The target is the regulatory protein CsrD from Enterobacteriaceae, or possibly one domain of it: MRWRTLIEQMLSRGGPRIYQKPAVMKNGNVHHRELMCRIFDGTEEVISAEYLPMVLQFGLSEEYDRQQITRLIPFLSFWPEENLALQVTVESLIRPRFQRWLRDTLRKVRISGEILLG

The starting design is a 92-residue minibinder: NEQEIYIRFSLRDLLQFLKELKKLEKNGSLSSDEELFFEILSRIYKAFKAKSSDDDDDDDDEISIPFPVEPDELDSIEALLEIFKSYLEALQ

Predicted starting complex, target first:
């Protein structure tokens, strides 16, 4: 049960580790910032492409997405003038409760970011 | 100015989810919202595959759509469906 243990431990700790990188245009300007999630299995980092199929299979997508997005909040506030790309599971995305939660969460960040930009 | 938020997911993740919805359809368990999303997402997946002349298997291509943070005129579900419809039209 190695995958389930790894994923349940990640969720018990409040989600994955967050990494970011700029996506730059040919002119060198930042087009947007990519936010990436990884988990540590005790030896190596595991990228989301490798663990997300298990999250989906175990029915944990919504809990996972709520946690990873909550951890992204500081990054959203830190770069208020940059466009951001968020990895979200399709299963969570189509759920009405998750859509409302995500919209409400992002609106709170936008309002705070506008004040900070001022 | 307003920060734009995009949602991303891979074609591989989309296919895995469509397979799960197909199982629910066979069992008669899809909700009406799930039926709407199943239909449009299936068309998006097929449109991607029709444009791909490359290999089949491990498709890491990603779908990127704007997320409707402020759907002034539509609720969140209707706004998201319209975004998926627009994305599909752009693929064709």
């Amino acid at each position: 049960m190695r995958w389930r243990t790894l994923i349940e431990q990640m969720l018990s700790r409040g989600g994955p580790r967050i990494y970011q990188k700029p996506a730059v245009m040919k002119n060198g300007n930042v087009h947007h910032r990519e936010l990436m999630c990884r988990i540590f299995d005790g030896t190596e980092e595991v990228i989301s492409a490798e663990y997300l199929p298990m999250v989906l299979q175990f029915g944990l997508s919504e809990e996972y997405d709520r946690q990873q997005i909550t951890r992204l909040i500081p990054f959203l506030s830190f770069w208020p003038e940059e466009n951001l790309a968020l990895q979200v599971t399709v299963e969570s995305l189509i759920r009405p409760r998750f859509q409302r939660w995500l919209r409400d969460t992002l609106r709170k960040v936008r309002i705070s970011g506008e004040i900070l930009l001022g | 100015n307003e920060q734009e938020i995009y949602i991303r997911f891979s074609l591989r993740d989309l296919l895995q989810f469509l397979k799960e919805l197909k199982k629910l359809e066979k069992n008669g368990s899809l909700s009406s919202d799930e039926e709407l999303f199943f239909e449009i997402l299936s068309r998006i997946y097929k449109a991607f595959k029709a444009k791909s002349s490359d290999d089949d298997d491990d498709d890491d291509d990603e779908i990127s759509i704007p997320f409707p943070v402020e759907p002034d005129e539509l609720d969140s579900i209707e706004a998201l469906l319209e975004i998926f419809k627009s994305y599909l039209e752009a693929l064709q």

The site combines an exposed strand edge with a hydrophobic helical surface. The binder's first strand pairs with target L84, L86 and V88, while its helices cover target V90, L93 and I94 and reach across to P53 and L56. Its second strand and the following loop lie along a target helix carrying R103, R107 and R110. All structures here are predicted, and the outcomes are computed from them rather than measured. Each variant is compared with the baseline, the best design so far.

## Variant 1: positions 70 and 82

Predicted binding after E70->T/E82->K is sharply reduced. Binder E70 forms a loop salt bridge with target R110, which the short, neutral threonine only grazes, and nearby packing on target R103 and L106 also goes. Binder position 82 has no stable contact either way, so the lost bridge is the likelier cause.

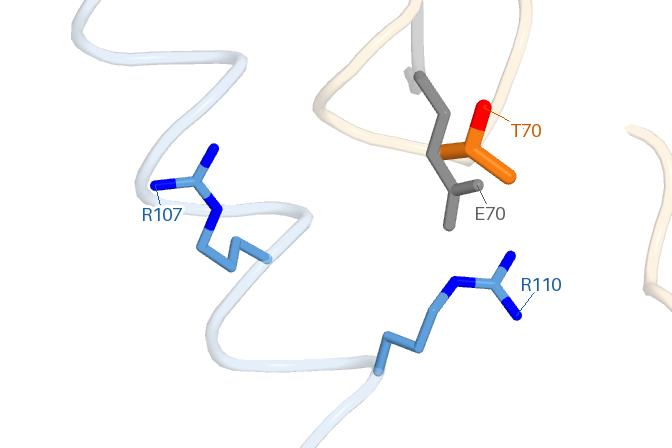
E70->T beside target R107 and R110, with the old side chain gray, the new one orange and target residues blue. Each close-up shows one of several predicted models, with close polar atoms joined by dashes; the text counts only contacts that most of the models share.

## Variant 2: positions 14, 37 and 77

The short version for L14->I/F37->H/I77->N: much worse predicted binding. Binder I14 largely withdraws from target V90, and N77 loses the isoleucine's contacts with target P96 and Q99. H37 still rests on target I94, but the salt bridge from binder E34 to target R95 disappears. With three helices edited, I cannot assign the loss.

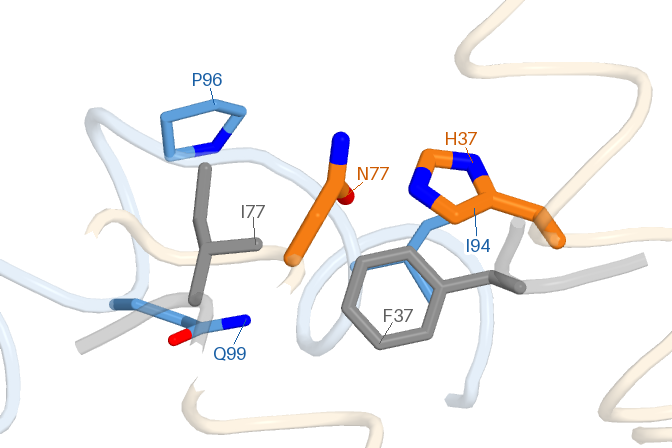
F37->H and I77->N with target I94, P96 and Q99.

## Variant 3: positions 8 and 33

For R8->T/D33->Y, modelled binding strength shrinks greatly. In the baseline, binder R8 pairs with the target strand and lies against A85, whereas D33 merely brushes target P96. That makes position 8 the stronger suspect, but the variant has no reliable pose to inspect.

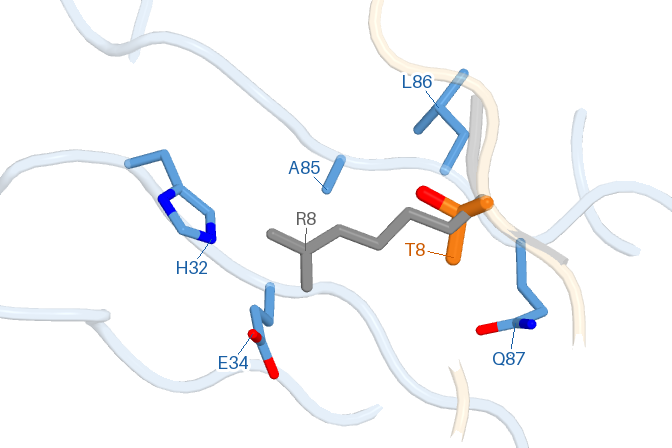
R8->T laid onto the earlier pose, with target H32, E34, A85, L86 and Q87.

## Variant 4: positions 6, 80 and 84

Binding after Y6->Q/L80->E/F84->I is predicted to fall steeply, and the binder's placement becomes uncertain. Binder Y6 belongs to the paired strand, while L80 and, marginally, F84 meet target L93. A carboxylate against that leucine would plausibly be costly, though the other edits may contribute.

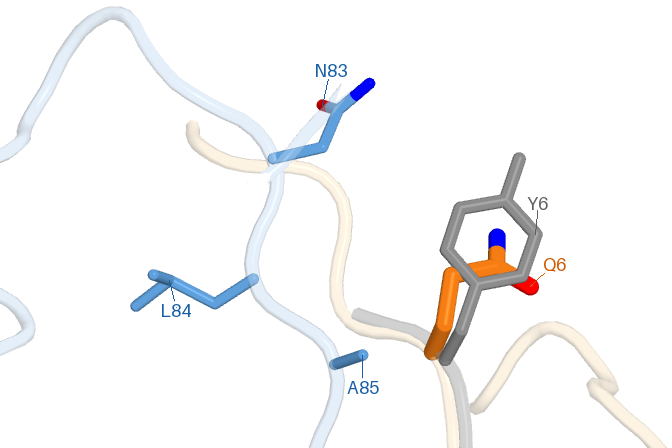
Y6->Q with target N83, L84 and A85.

## Variant 5: positions 4 and 80

For E4->Q/L80->A, expect much worse binding. Binder E4 hydrogen-bonds through its backbone, which glutamine could also do, but alanine would struggle to reach target L93 as binder L80 does. I suspect lost hydrophobic bulk, although no trustworthy pose confirms it.

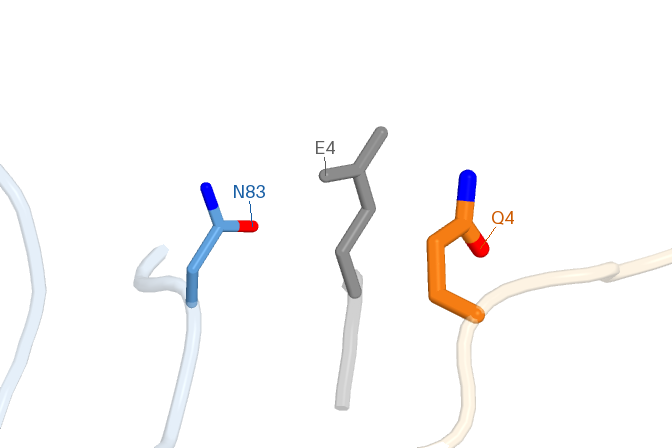
E4->Q laid onto the earlier pose, beside target N83.

## Variant 6: positions 3, 17 and 62

With Q3->M/F17->M/E62->H, computed binding strength drops a long way. Methionine cannot replace the hydrogen bonds from binder Q3 to the backbone of target W79 and E82. M17 keeps target V90 but gives up E91 and I94, and binder position 62 loses a faint contact with target Q87. The pose also shifts, breaking the strand pairing at target V88.

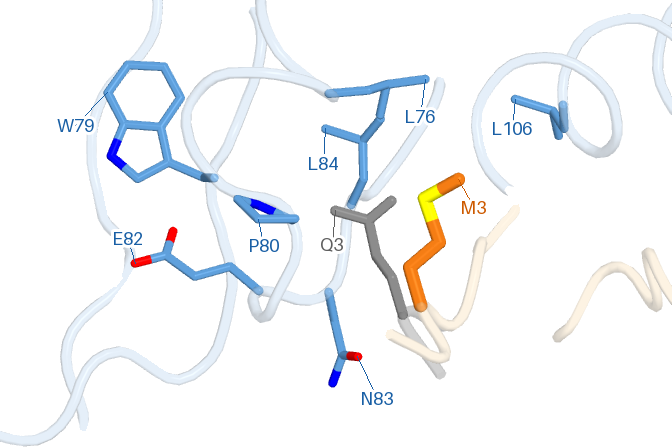
Q3->M among target L76, W79, P80, E82, L84 and L106.

## Variant 7: positions 5 and 37

Predicted binding after I5->R/F37->A is heavily reduced, with no dependable placement. Binder I5 sits among target L84, L86 and L106, and F37 covers target I94. Either putting a charge among leucines or removing the aromatic ring could account for this.

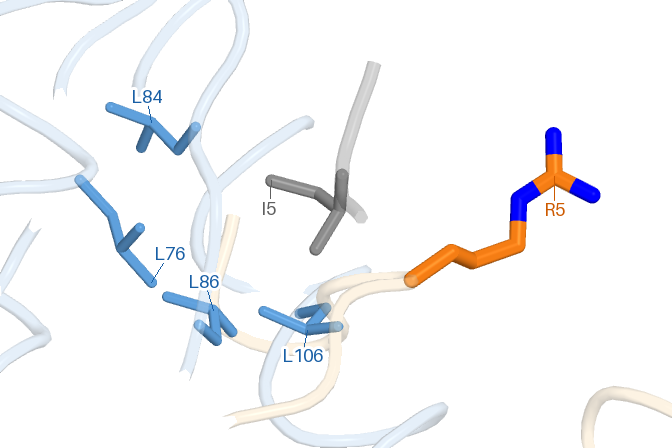
I5->R laid onto the earlier pose, with target L76, L84, L86 and L106.

## Variant 8: positions 4, 68 and 77

The short version for E4->K/P68->L/I77->N: better predicted binding, and a new baseline. Binder K4 preserves the strand contacts, and L68 makes no lasting contact. N77 stays against target P96 while its amide hydrogen-bonds to Q99 and the I94 backbone. Binder D72 gains a salt bridge to target R107, although binder F67 leaves that helix. The same asparagine makes no stable contact in variant 2, so its role seems to depend on context.

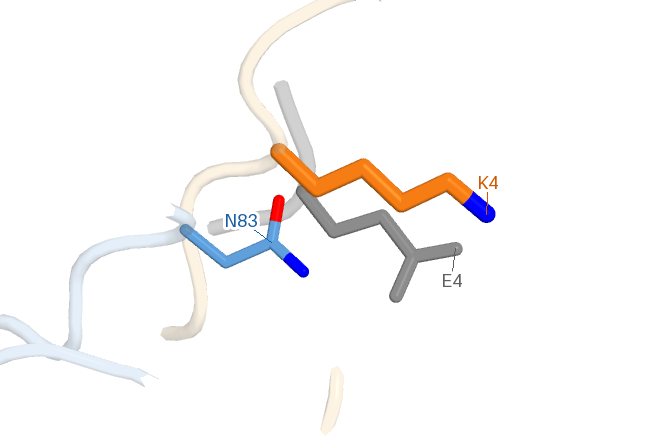
E4->K beside target N83.

## Variant 9: positions 4, 72 and 84

For K4->H/D72->Q/F84->I, modelled binding strength shrinks. Binder H4 retains the lysine's contacts, but neutral Q72 forfeits the bridge to target R107, and I84 loses a light touch on target L93 and I94. The missing charge pair is a reasonable explanation, though it is not isolated.

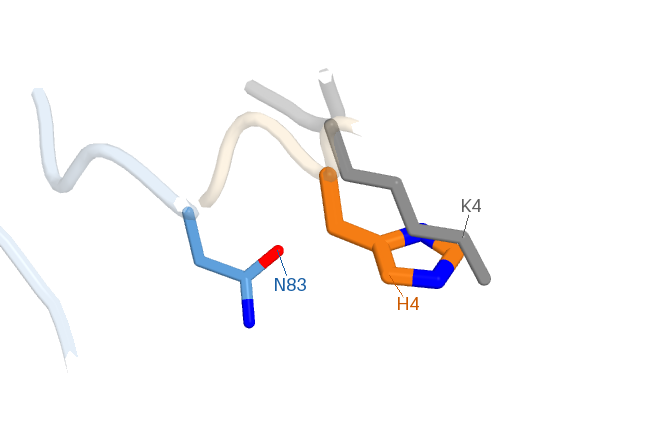
K4->H beside target N83.

## Variant 10: positions 7, 62 and 72

Binding after I7->K/E62->L/D72->E is predicted to be far weaker, and the pose is unresolved. Binder I7 nestles against target L86, V88 and L102, a poor environment for a charge. Since binder E62 has no stable contact and E72 remains acidic, I suspect the lysine.

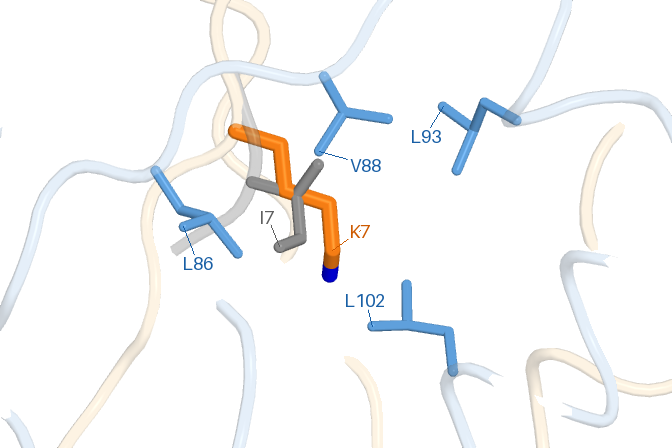
I7->K with target L86, V88, L93 and L102.

## Variant 11: position 4

For K4->T, expect worse binding. Threonine keeps the backbone hydrogen bonds to target N83 and L84 but no longer lies against N83. This single edit suggests that side-chain reach matters here, even when strand pairing survives.

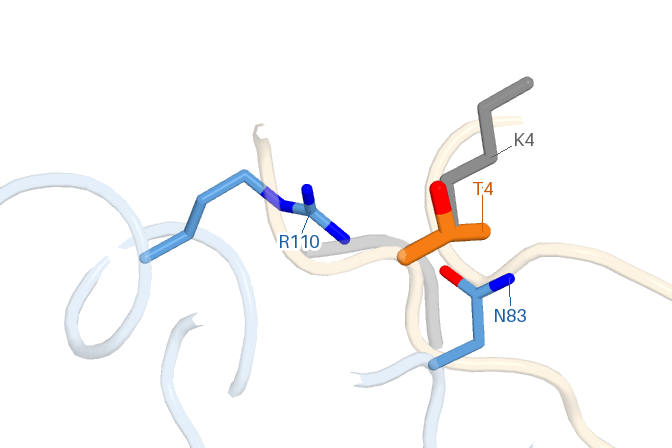
K4->T with target N83 and R110.

## Variant 12: positions 3 and 4

With Q3->E/K4->Y, computed binding strength declines. Glutamate lacks the amide donor of binder Q3 and loses its bonds to the backbone of target L76, W79 and E82, resting on R110 instead. Binder Y4 disengages, and Y6 loses its pairing with target L84. This end of the strand appears to peel away.

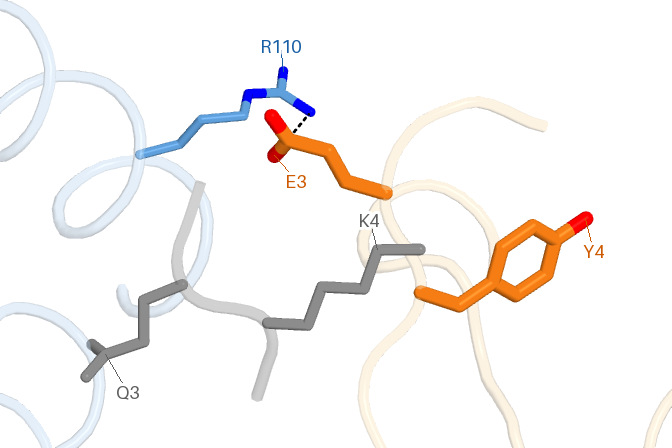
Q3->E/K4->Y near target R110, with the old binder laid onto the new pose.

## Variant 13: position 66

Predicted binding after P66->Y is improved, and the edit joins the baseline. The proline, in the binder's second strand, has no consistent contact. Tyrosine lays its ring against target E34 and A85 and hydrogen-bonds to that glutamate. Binder Y6 also reaches target H31, and binder R8 engages target E34 and L35. This wider footprint apparently outweighs some lost packing on target L86 and L93.

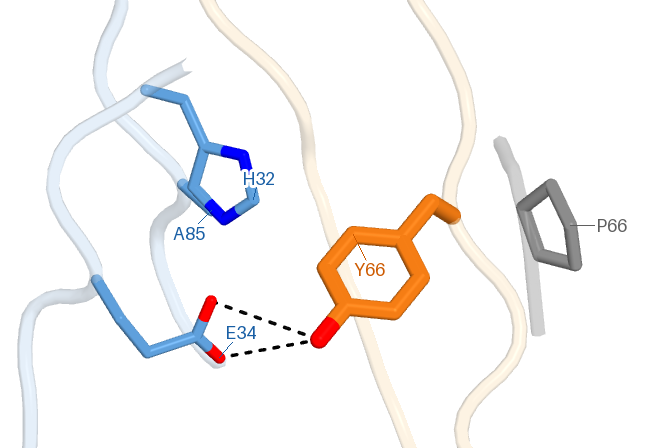
P66->Y with target H32, E34 and A85.

## Variant 14: positions 9, 16 and 72

The short version for F9->L/Q16->D/D72->E: little predicted change, so the baseline stays. Binder L9 adds target V88 and L93 to its V90 contact, while the shorter D16 nearly lets go of target P53 and L56. E72 preserves the bridge to target R107. Gains and losses may cancel, or each may be small.

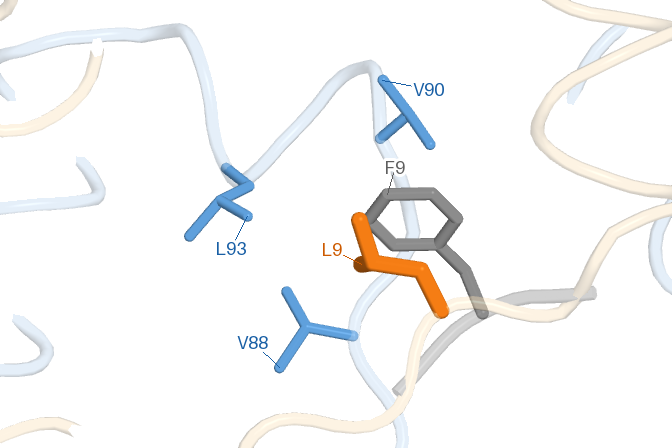
F9->L with target V88, V90 and L93.

## Variant 15: position 13

For D13->M, modelled binding strength holds about level, and the edit is not kept. Methionine, on the binder's first helix, settles against target L52, P53 and L56, which aspartate only skims. The contacts do not explain why this extra packing brings no gain.

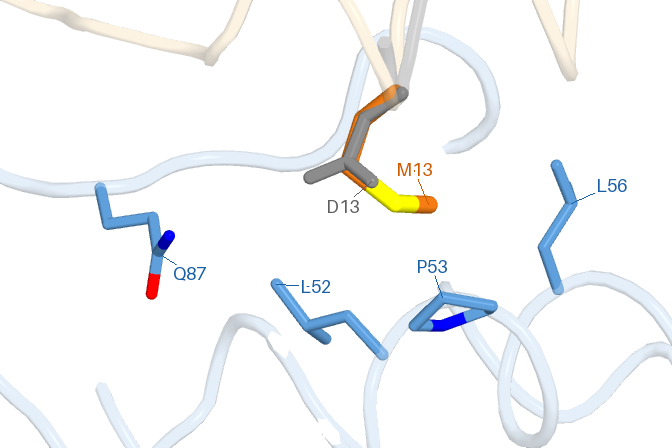
D13->M with target L52, P53, L56 and Q87.

## Variant 16: positions 16 and 17

Binding after Q16->D/F17->V is predicted to improve, and both edits are carried forward. Binder D16 gives up the hydrogen bond to target P53, and V17 keeps target L56, V90 and E91 but loses I94. Meanwhile, binder F9 regains target L93, and D13 packs against target V90 and bonds to its backbone. Smaller side chains may let the first helix seat differently. That D13 bond also appears in variant 14, which shares D16 without improving, so it is unlikely to be the whole story.

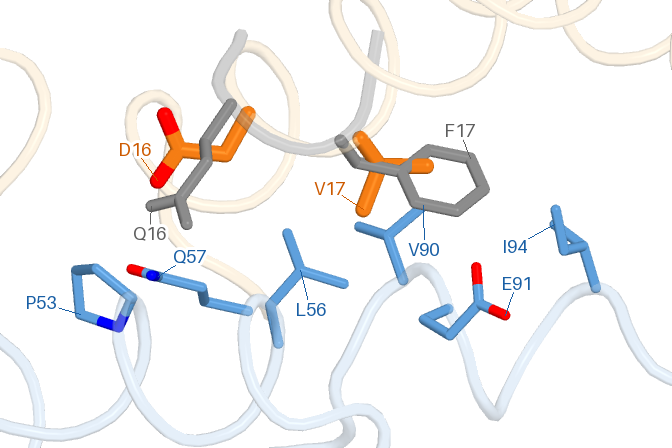
Q16->D/F17->V with target P53, L56, Q57, V90, E91 and I94.

## Variant 17: position 9

For F9->W, expect worse binding. Tryptophan still covers target V90 and L93 and adds a hydrogen bond to the V88 backbone. However, binder R8 loses its pairing with V88, and binder D13 leaves V90. The larger ring seems to displace more useful interactions than it supplies.

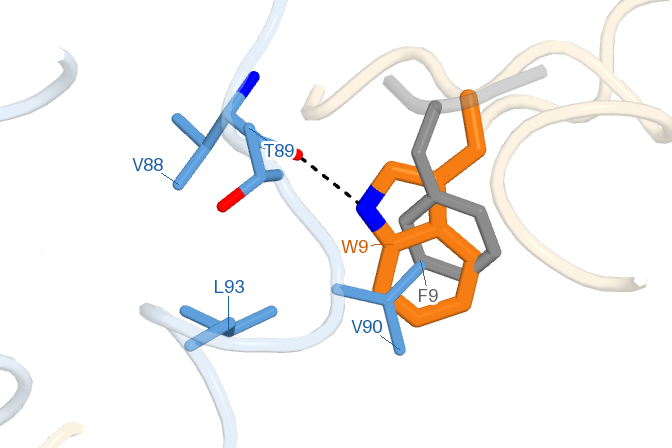
F9->W with target V88, T89, V90 and L93.

## The final design and what the target wants

The best design is variant 16, which carries E4->K/Q16->D/F17->V/P66->Y/P68->L/I77->N: NEQKIYIRFSLRDLLDVLKELKKLEKNGSLSSDEELFFEILSRIYKAFKAKSSDDDDDDDDEISIYFLVEPDELDSNEALLEIFKSYLEALQ

It is predicted to bind far better than the start, and its interface is modelled with confidence.

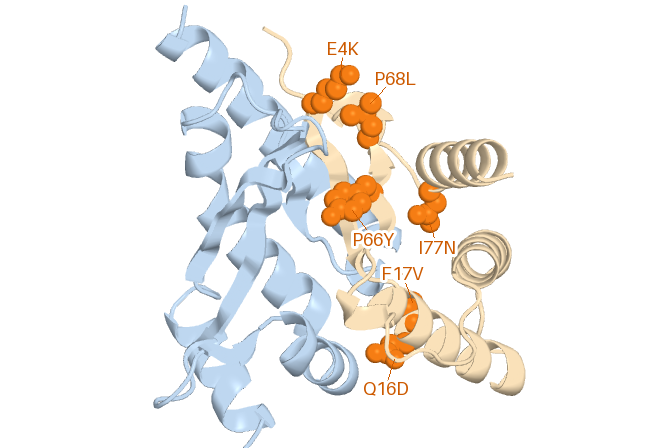
The final complex, with the target pale blue, the binder pale orange and side chains that differ from the start as orange spheres.

The predictions favor a binder whose residues 4, 6 and 8 pair with the target strand from L84 to V88. At one end, they prefer a hydrogen-bonding glutamine at binder position 3 and a long side chain such as lysine at 4. Alongside the strand, binder R8 and Y66 engage target E34, and that tyrosine is the only gain isolated by a single edit.

The surface formed by target L86, V88, V90, L93 and I94 suits hydrophobic residues at binder positions 5, 7, 9, 14, 17, 37, 80 and 84. Around it, the models favor acids at binder 70, 72 and 75, facing target R110, R107 and R103 respectively, and accommodate an amide at 77 beside target Q99. Most of these preferences are inferred from combined edits or from the final contacts.

The predictions argue against charges at binder 5, 7 or 80, neutralizing the acidic loop, threonine at 4 and tryptophan at 9. Extra hydrophobic contact, as at 13, need not help. They favor side chains that fill the site while leaving the strand pairing intact.